The target is a bacterial toxin of the RelE/ParE family, from a type II toxin-antitoxin system: MAYRVDISIPALADAEDAYFWVKHHSPTTAGDWYEGLLSAINSLENSPLRCPLAPENADVTLEVRQLLYGKRQQQYRVLFGIEYDDEAGEQIVRVYRIWHSARRKATAEDIKEGHVKQGP

The starting design is a 66-residue minibinder: SEEEEIEELLEDFKEFLEILVKKSKNGLSKETREAALELFERRFPPEYAELFEKAIDELEEIAKKQ

Predicted structure:
């Protein structure tokens, strides 16, 4: 069984920032690096529950998991959750943020920016 | 010049977008497509939004031939 993977607005902005940061420092390899990031994100189509809970999970009502991609100065945390898409009638993976591993812990507000729907 | 700066930013954004679409195989999901449009609108004047949507459609068609 495969999940549809949606990238939220803030997560896509995070990916753009990451791509150009890597390109500034490693211009000839940034394309391959970015393709690898997207491949890692796409791998969440299968068995996303194997990824551990993110430390941020303690501060939000959503179950937030993380996937690590990259090495050393180019390592990023893909913060995601599994959500039910009422319109499609299926569960999906939603990527909330893509933050450099050296960056501060995300707040509940940062995670909620990646959540497209906020039901009562 | 401002035109040259805008053209450089467009090339950079196009490069980012091409890779995103390439890796999506069946085209961007509706939500990911809307996110890409929002990013475009943050970077460029809003009068280009319709052209951008057409560009996404073309990129997705090219990717389907891969």
């Amino acid at each position: 069984m495969a999940y549809r993977v949606d990238i939220s607005i803030p997560a896509l902005a995070d990916a753009e920032d990451a791509y150009f940061w890597v390109k500034h420092h490693s211009p000839t390899t940034a394309g391959d690096w970015y393709e690898g990031l997207l491949s890692a994100i796409n791998s969440l189509e299968n068995s996303p529950l194997r990824c551990p809970l993110a430390p941020e999970n303690a501060d939000v009502t959503l179950e937030v998991r993380q996937l690590l991609y990259g090495k050393r100065q180019q390592q990023y945390r893909v913060l995601f959750g599994i959500e039910y898409d009422d319109e499609a009638g299926e569960q999906i993976v939603r990527v909330y943020r893509i933050w450099h591993s050296a960056r501060r812990k995300a707040t509940a507000e940062d995670i909620k920016e990646g959540h497209v729907k906020q039901g009562p | 010049s401002e035109e040259e700066e805008i053209e450089e930013l467009l090339e950079d954004f196009k490069e980012f977008l091409e890779i995103l679409v390439k890796k999506s195989k069946n085209g961007l999901s509706k939500e990911t497509r809307e996110a890409a449009l929002e990013l475009f609108e943050r970077r460029f004047p809003p009068e280009y939004a319709e052209l951008f949507e057409k560009a996404i459609d073309e990129l997705e068609e090219i990717a389907k031939k891969q």

All structures and outcomes here are computed predictions, with nothing measured experimentally.

The binder's first helix lays Phe16, Ile19 and Leu20 against a helical target surface that includes Tyr19, Tyr34 and Leu38. Its second helix covers target Ile9 and Leu12. Each mutant is made from the best design so far, the parent, and compared with it.

In helix 1, Glu15 bonds to target Tyr19 and Lys23, Ile19 meets target Tyr34 and Glu35, and Leu20 touches target Leu38. What do E15T, I19V and L20Q do?

Prediction: The mutant scores far below the parent, and no reliable pose emerges. Shortening two contacting side chains while making a third polar probably weakens the helix's grip.

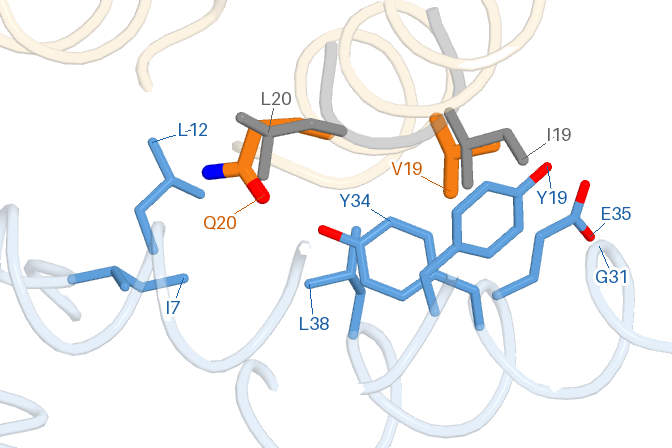
I19V and L20Q near target Tyr34 and Leu38, with old side chains gray, new ones orange and target residues blue. Only one of the repeated predictions is pictured each time, with dashes for its possible hydrogen bonds; the description keeps to bonds found in a majority of the models.

Lys23, in the binder's first helix, contacts target Leu38, Ser39 and Asn42. How does K23N fare?

Prediction: It is expected to enhance affinity and is carried forward. Asn23 gives up target Ser39, keeps the other partners and rests against target Glu35. A compact amide may fit here better than a long, flexible lysine.

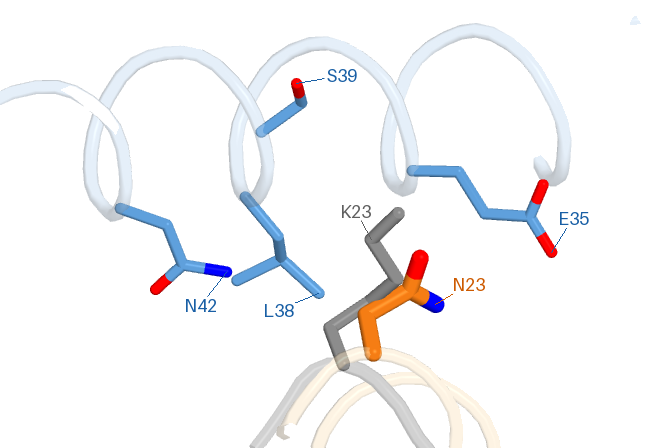
K23N beside target Glu35, Leu38, Ser39 and Asn42.

Phe13 rests on target Glu16, Leu20 meets target Leu38, and Arg42 in helix 2 grazes target Ile9. What follows from F13H, L20K and R42M?

Prediction: The combination is computed to be strongly unfavorable, leaving the binder's placement uncertain. Putting lysine's charge against a hydrophobic patch is one plausible cause.

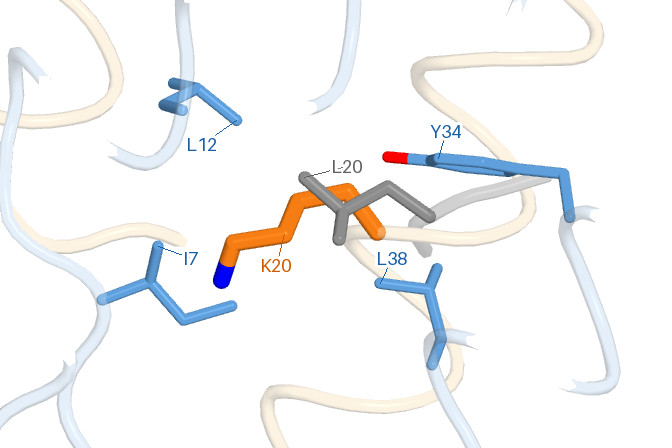
L20K near target Leu12, Tyr34 and Leu38.

Phe16 nestles among target Leu12, Ala15, Glu16, Tyr19, Phe20 and Tyr34. What if F16W joins L20V, beside target Leu38, and R42Q, near target Ile9?

Prediction: This mutant is far inferior by the score and lacks a dependable pose. Tryptophan may crowd its site, while valine may fall short of its partner.

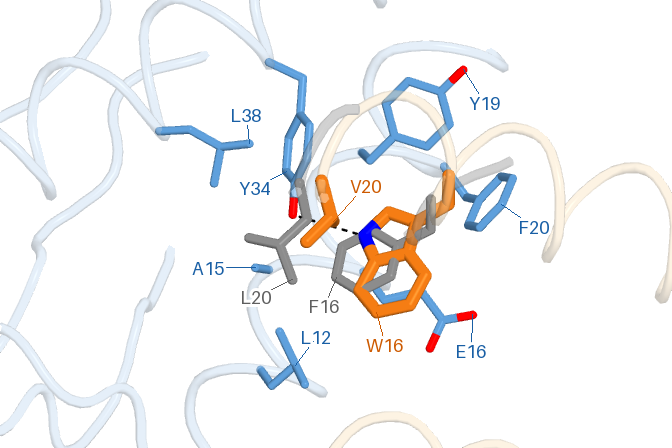
F16W and L20V among target Tyr19, Tyr34 and Leu38.

Glu15 and Lys22 form salt bridges with target Lys23 and Glu35, respectively, and Asn23 lies against target Glu35 and Leu38. How do E15M, K22R and N23K compare?

Prediction: They score below the parent. Arg22 keeps its bridge, but Met15 only brushes target Tyr19 and Lys23. Losing glutamate's polar bonds and undoing the earlier substitution probably both cost something.

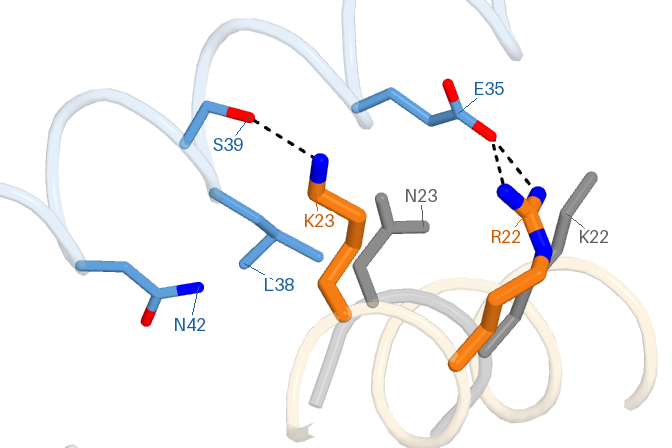
N23K and K22R beside target Glu35, Leu38 and Ser39.

Lys22 and Asn23 both contact target Glu35, while Arg43 in helix 2 pairs with target Glu16. What comes of K22R, N23Q and R43H?

Prediction: They are expected to reduce affinity. Arg22 and Gln23 preserve the old contacts, whereas His43 trades a salt bridge for a hydrogen bond. The acidic partner may prefer a full positive charge.

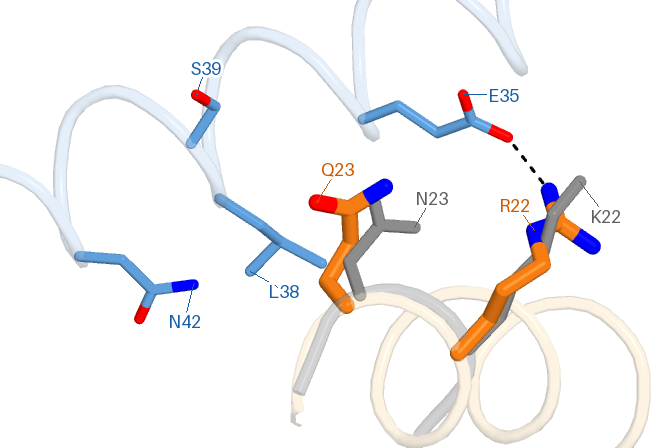
N23Q and K22R near target Glu35, Leu38 and Asn42.

Ala36 in helix 2 just reaches target Leu12. What is the effect of A36I?

Prediction: It is predicted to destabilize the complex. Ile36 does press against target Leu12, but Asn23 loses its packing with target Glu35. A side chain branched so near the backbone may sit awkwardly in this helix.

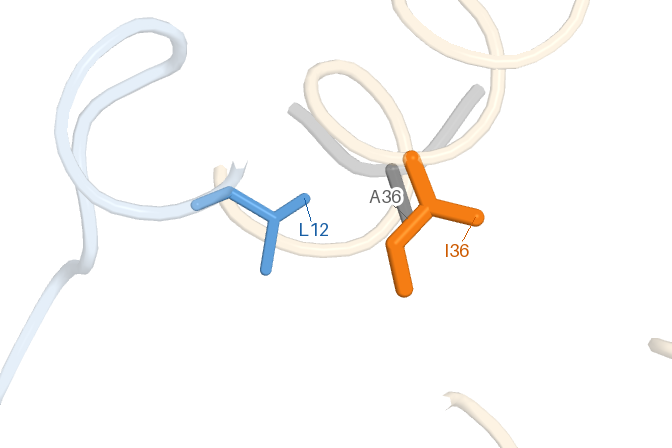
A36I next to target Leu12.

In helix 1, Asp12 touches target Phe20, and Leu20 touches target Leu38. What happens with D12S and L20F?

Prediction: The mutant is superior by the score and becomes the parent. Binder Phe20 spans target Leu12 and Leu38, and Ser12 hydrogen-bonds to target Lys23. The ring plausibly fills the hydrophobic patch better, though either substitution could be responsible.

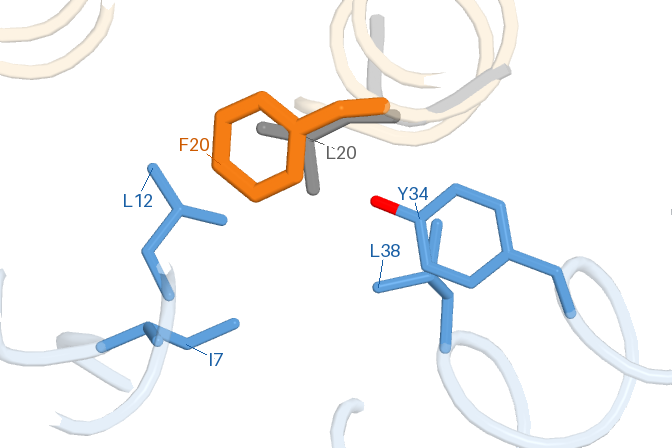
L20F with target Ile7, Leu12, Tyr34 and Leu38.

Glu2 and Lys14 in helix 1 and Asn26 in the following loop have no lasting target contacts. Do E2K, K14I and N26R matter?

Prediction: Together they score far below the parent. Arg26 pairs with target Glu45, but the binder shifts and loses hydrogen bonds to target Tyr19 and Lys23, which may outweigh the new bridge.

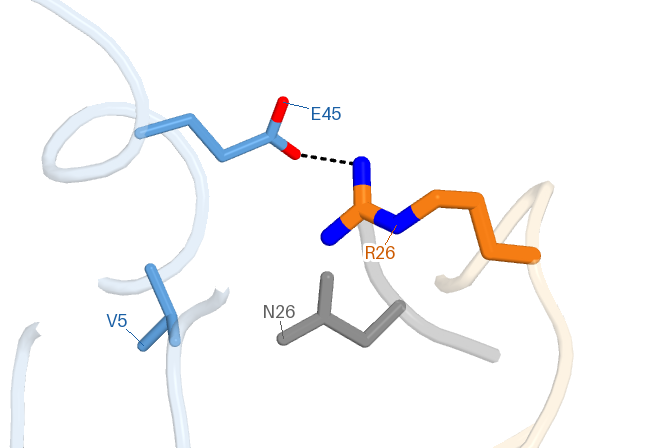
N26R near target Val5 and Glu45, with the old binder laid onto the new pose.

Lys54 in helix 3 makes no persistent contact with the target. Where does K54R land?

Prediction: It is computed to be strongly unfavorable. Arg54 also stays off the target, and although packing changes elsewhere, the contacts do not explain so large a drop.

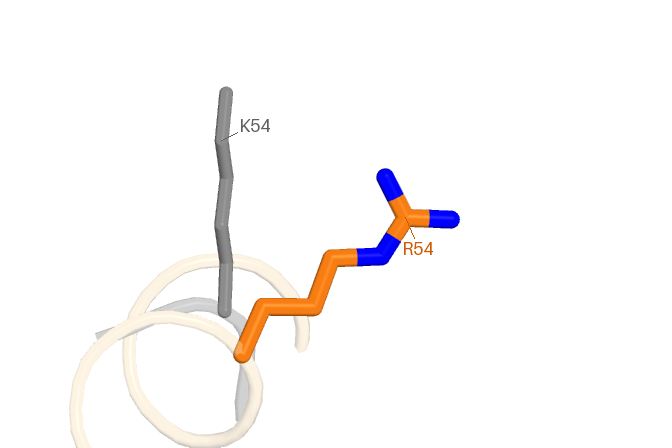
K54R, with the old binder laid onto the new pose and no target residue close enough to draw.

Asn26 in the loop, Ala36 in helix 2 and Leu59 in helix 3 currently lack steady target partners. What do N26R, A36L and L59I bring?

Prediction: They are predicted to stabilize the complex, and all are kept. Leu36 reaches target Leu12, Arg26 lies against target Arg4 despite their like charges, and Ile59 remains off the interface. Leucine may supply hydrophobic contact while suiting the helix better than isoleucine, but its contribution is not isolated.

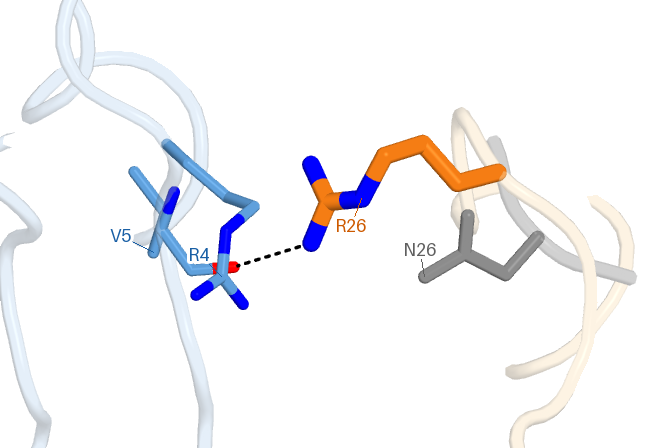
N26R beside target Arg4 and Val5.

Neither Glu38 in helix 2 nor Ile62 in helix 3 holds a target contact in the parent. How do E38N and I62A fare?

Prediction: The mutant scores about level with the parent, which is retained. Neither new side chain engages the target, probably explaining the tolerance.

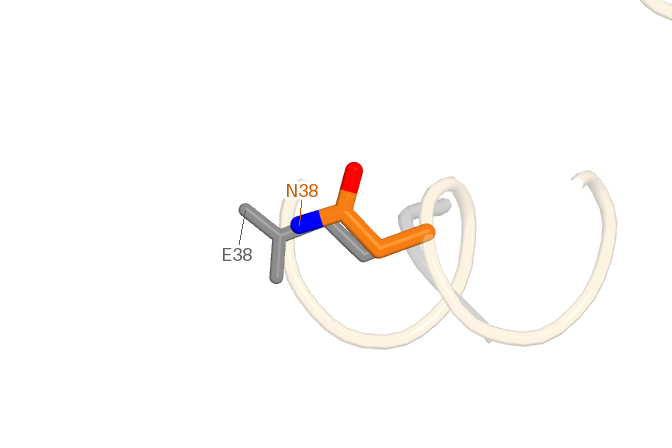
E38N, with no target residue close enough to draw.

Arg26 leans on target Arg4, and Ala35 in helix 2 on target Ile9. What results from R26I and A35E?

Prediction: The pair is expected to reduce affinity sharply. Ile26 loses the loop's contact at that position, and Lys22 loses its bridge to target Glu35. Binder Glu35 still meets target Ile9, a nonpolar partner likely ill suited to a carboxylate.

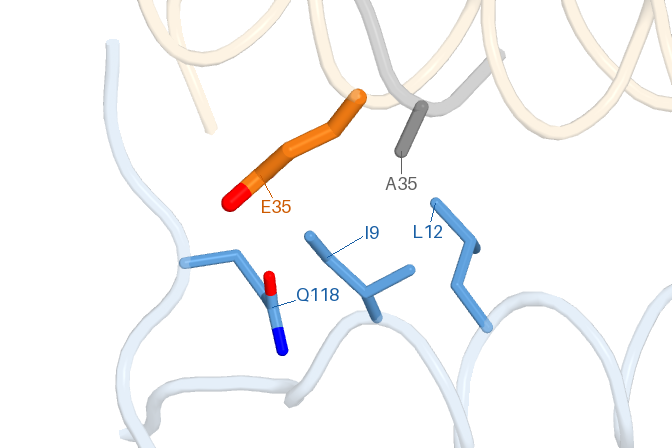
A35E near target Ile9, Leu12 and Gln118.

Phe16 sits against target Glu16, Tyr19 and Tyr34. In helix 2, Glu31 skims target Gln118 and Gly119, and Leu39 covers target Leu12, Ala13 and Glu16. What about F16M, E31N and L39Y?

Prediction: This mutant is far inferior by the score. The binder moves, with Asn31 hydrogen-bonding to target Asp6 and Tyr39 to target Glu16, while Met16 misses target Tyr19. The new bonds may not repay the lost aromatic packing.

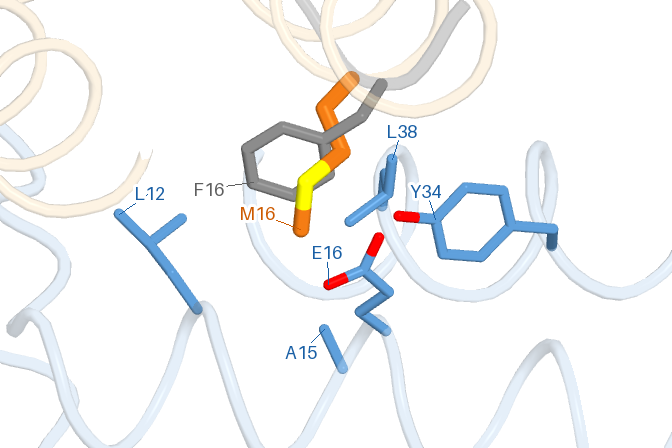
F16M near target Leu12, Tyr34 and Leu38, with the old binder laid onto the new pose.

Lys22 forms a salt bridge with target Glu35. What does K22R do alone?

Prediction: It is computed to be roughly neutral and is not adopted. Arg22 keeps the bridge, suggesting that either positive side chain serves and that the earlier losses involving K22R came from the accompanying substitutions.

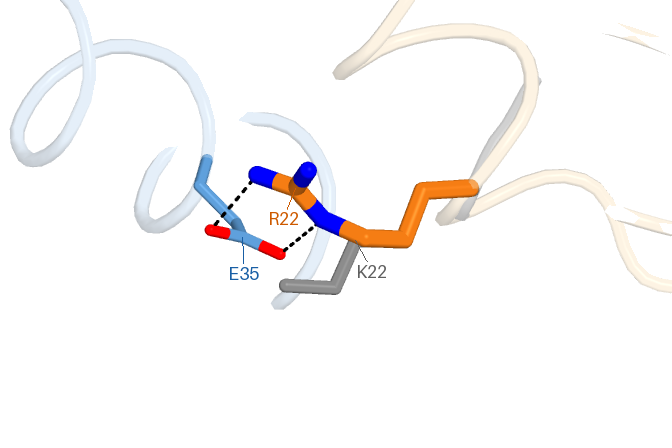
K22R beside target Glu35.

Glu15 bonds to target Tyr19 and Lys23, Phe16 meets target Tyr19 and Tyr34, and Thr32 in helix 2 grazes target Leu12. How do E15V, F16L and T32V turn out?

Prediction: They score far below the parent, with no trustworthy pose. Removing both the polar bonds and the ring contact around target Tyr19 is a likely reason.

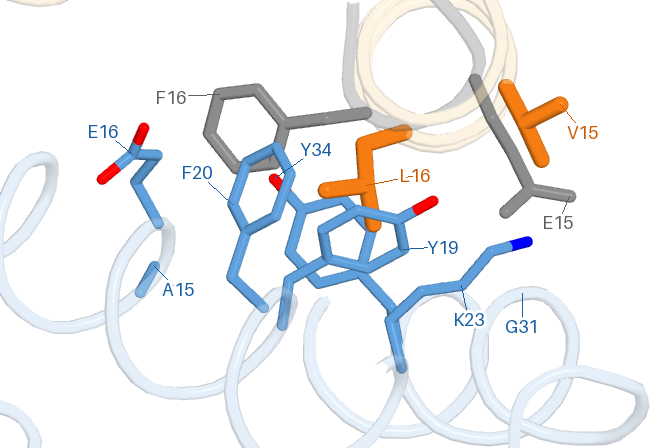
F16L and E15V near target Tyr19, Lys23 and Tyr34, with the mutant laid onto the parent's pose.

Ile19 fits against target Gly31, Tyr34 and Glu35. What is the outcome of I19M?

Prediction: It is predicted to destabilize the complex greatly. The pose shifts, and Met19 retains only target Tyr34. Since both side chains are hydrophobic, isoleucine's shape seems to be what counts.

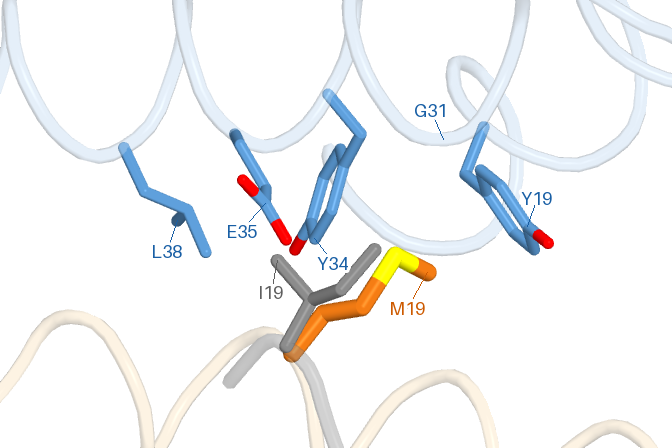
I19M among target Gly31, Tyr34 and Glu35.

Phe16 contacts target Glu16, Tyr19 and Tyr34, Glu31 brushes target Gly119, and Leu36 rests on target Leu12. What follows from F16E, E31S and L36E?

Prediction: They are expected to reduce affinity greatly. Ser31 remains marginal, and both new glutamates sit near target Glu16. Charge repulsion probably outweighs the hydrogen bond that binder Glu16 makes to target Tyr34.

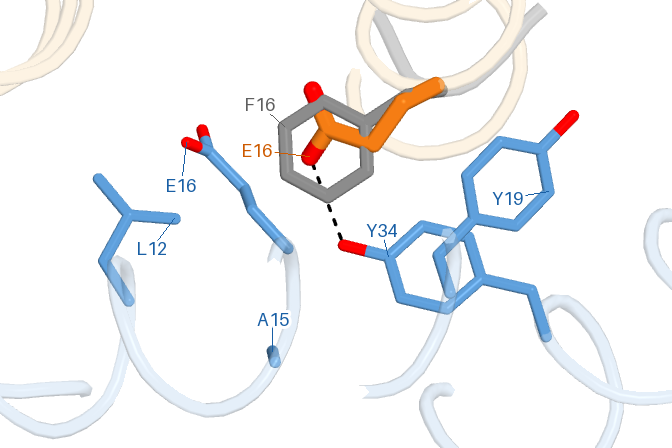
F16E near target Glu16, Tyr19 and Tyr34.

The best design carries D12S, L20F, K23N, N26R, A36L and L59I, scores far above the start and has a confidently predicted interface: SEEEEIEELLESFKEFLEIFVKNSKRGLSKETREALLELFERRFPPEYAELFEKAIDEIEEIAKKQ

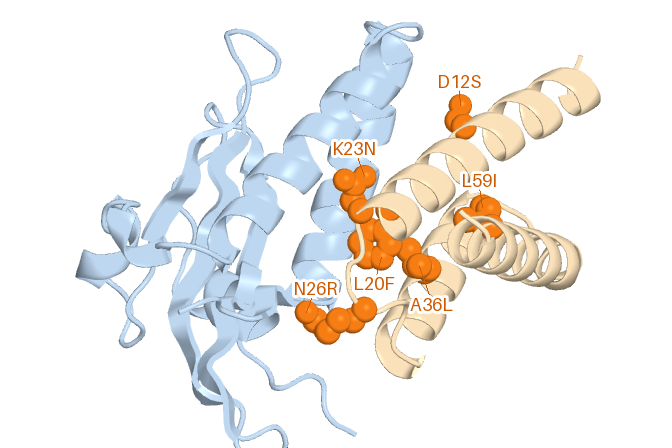
The final complex, with the target pale blue, the binder pale orange and side chains that differ from the start as orange spheres.

The predictions favor a closely fitted hydrophobic face on the binder's first helix: Phe16 against target Tyr19 and Tyr34, Ile19 against target Gly31 and Tyr34, and Phe20 across target Leu12 and Leu38. On the second helix, they favor small Ala35 at target Ile9, with Leu36 and Leu39 around target Leu12.

Around this core, the favored design matches polar partners. Binder Glu15 bonds to target Tyr19 and Lys23, Ser12 sits by target Phe20, lysine or arginine at position 22 pairs with target Glu35, and compact Asn23 lies by target Leu38 and Asn42. Binder Arg42 and Arg43 face the target's acidic Glu16 and Asp17.

The predictions argue against methionine at binder position 19 and isoleucine at 36. Less certainly, because those substitutions came in groups, they discourage replacing Glu15 or Phe16, putting small or polar side chains at 20, and placing acids beside target Ile9 or Glu16. Even a conservative change away from the interface, such as K54R, can be costly.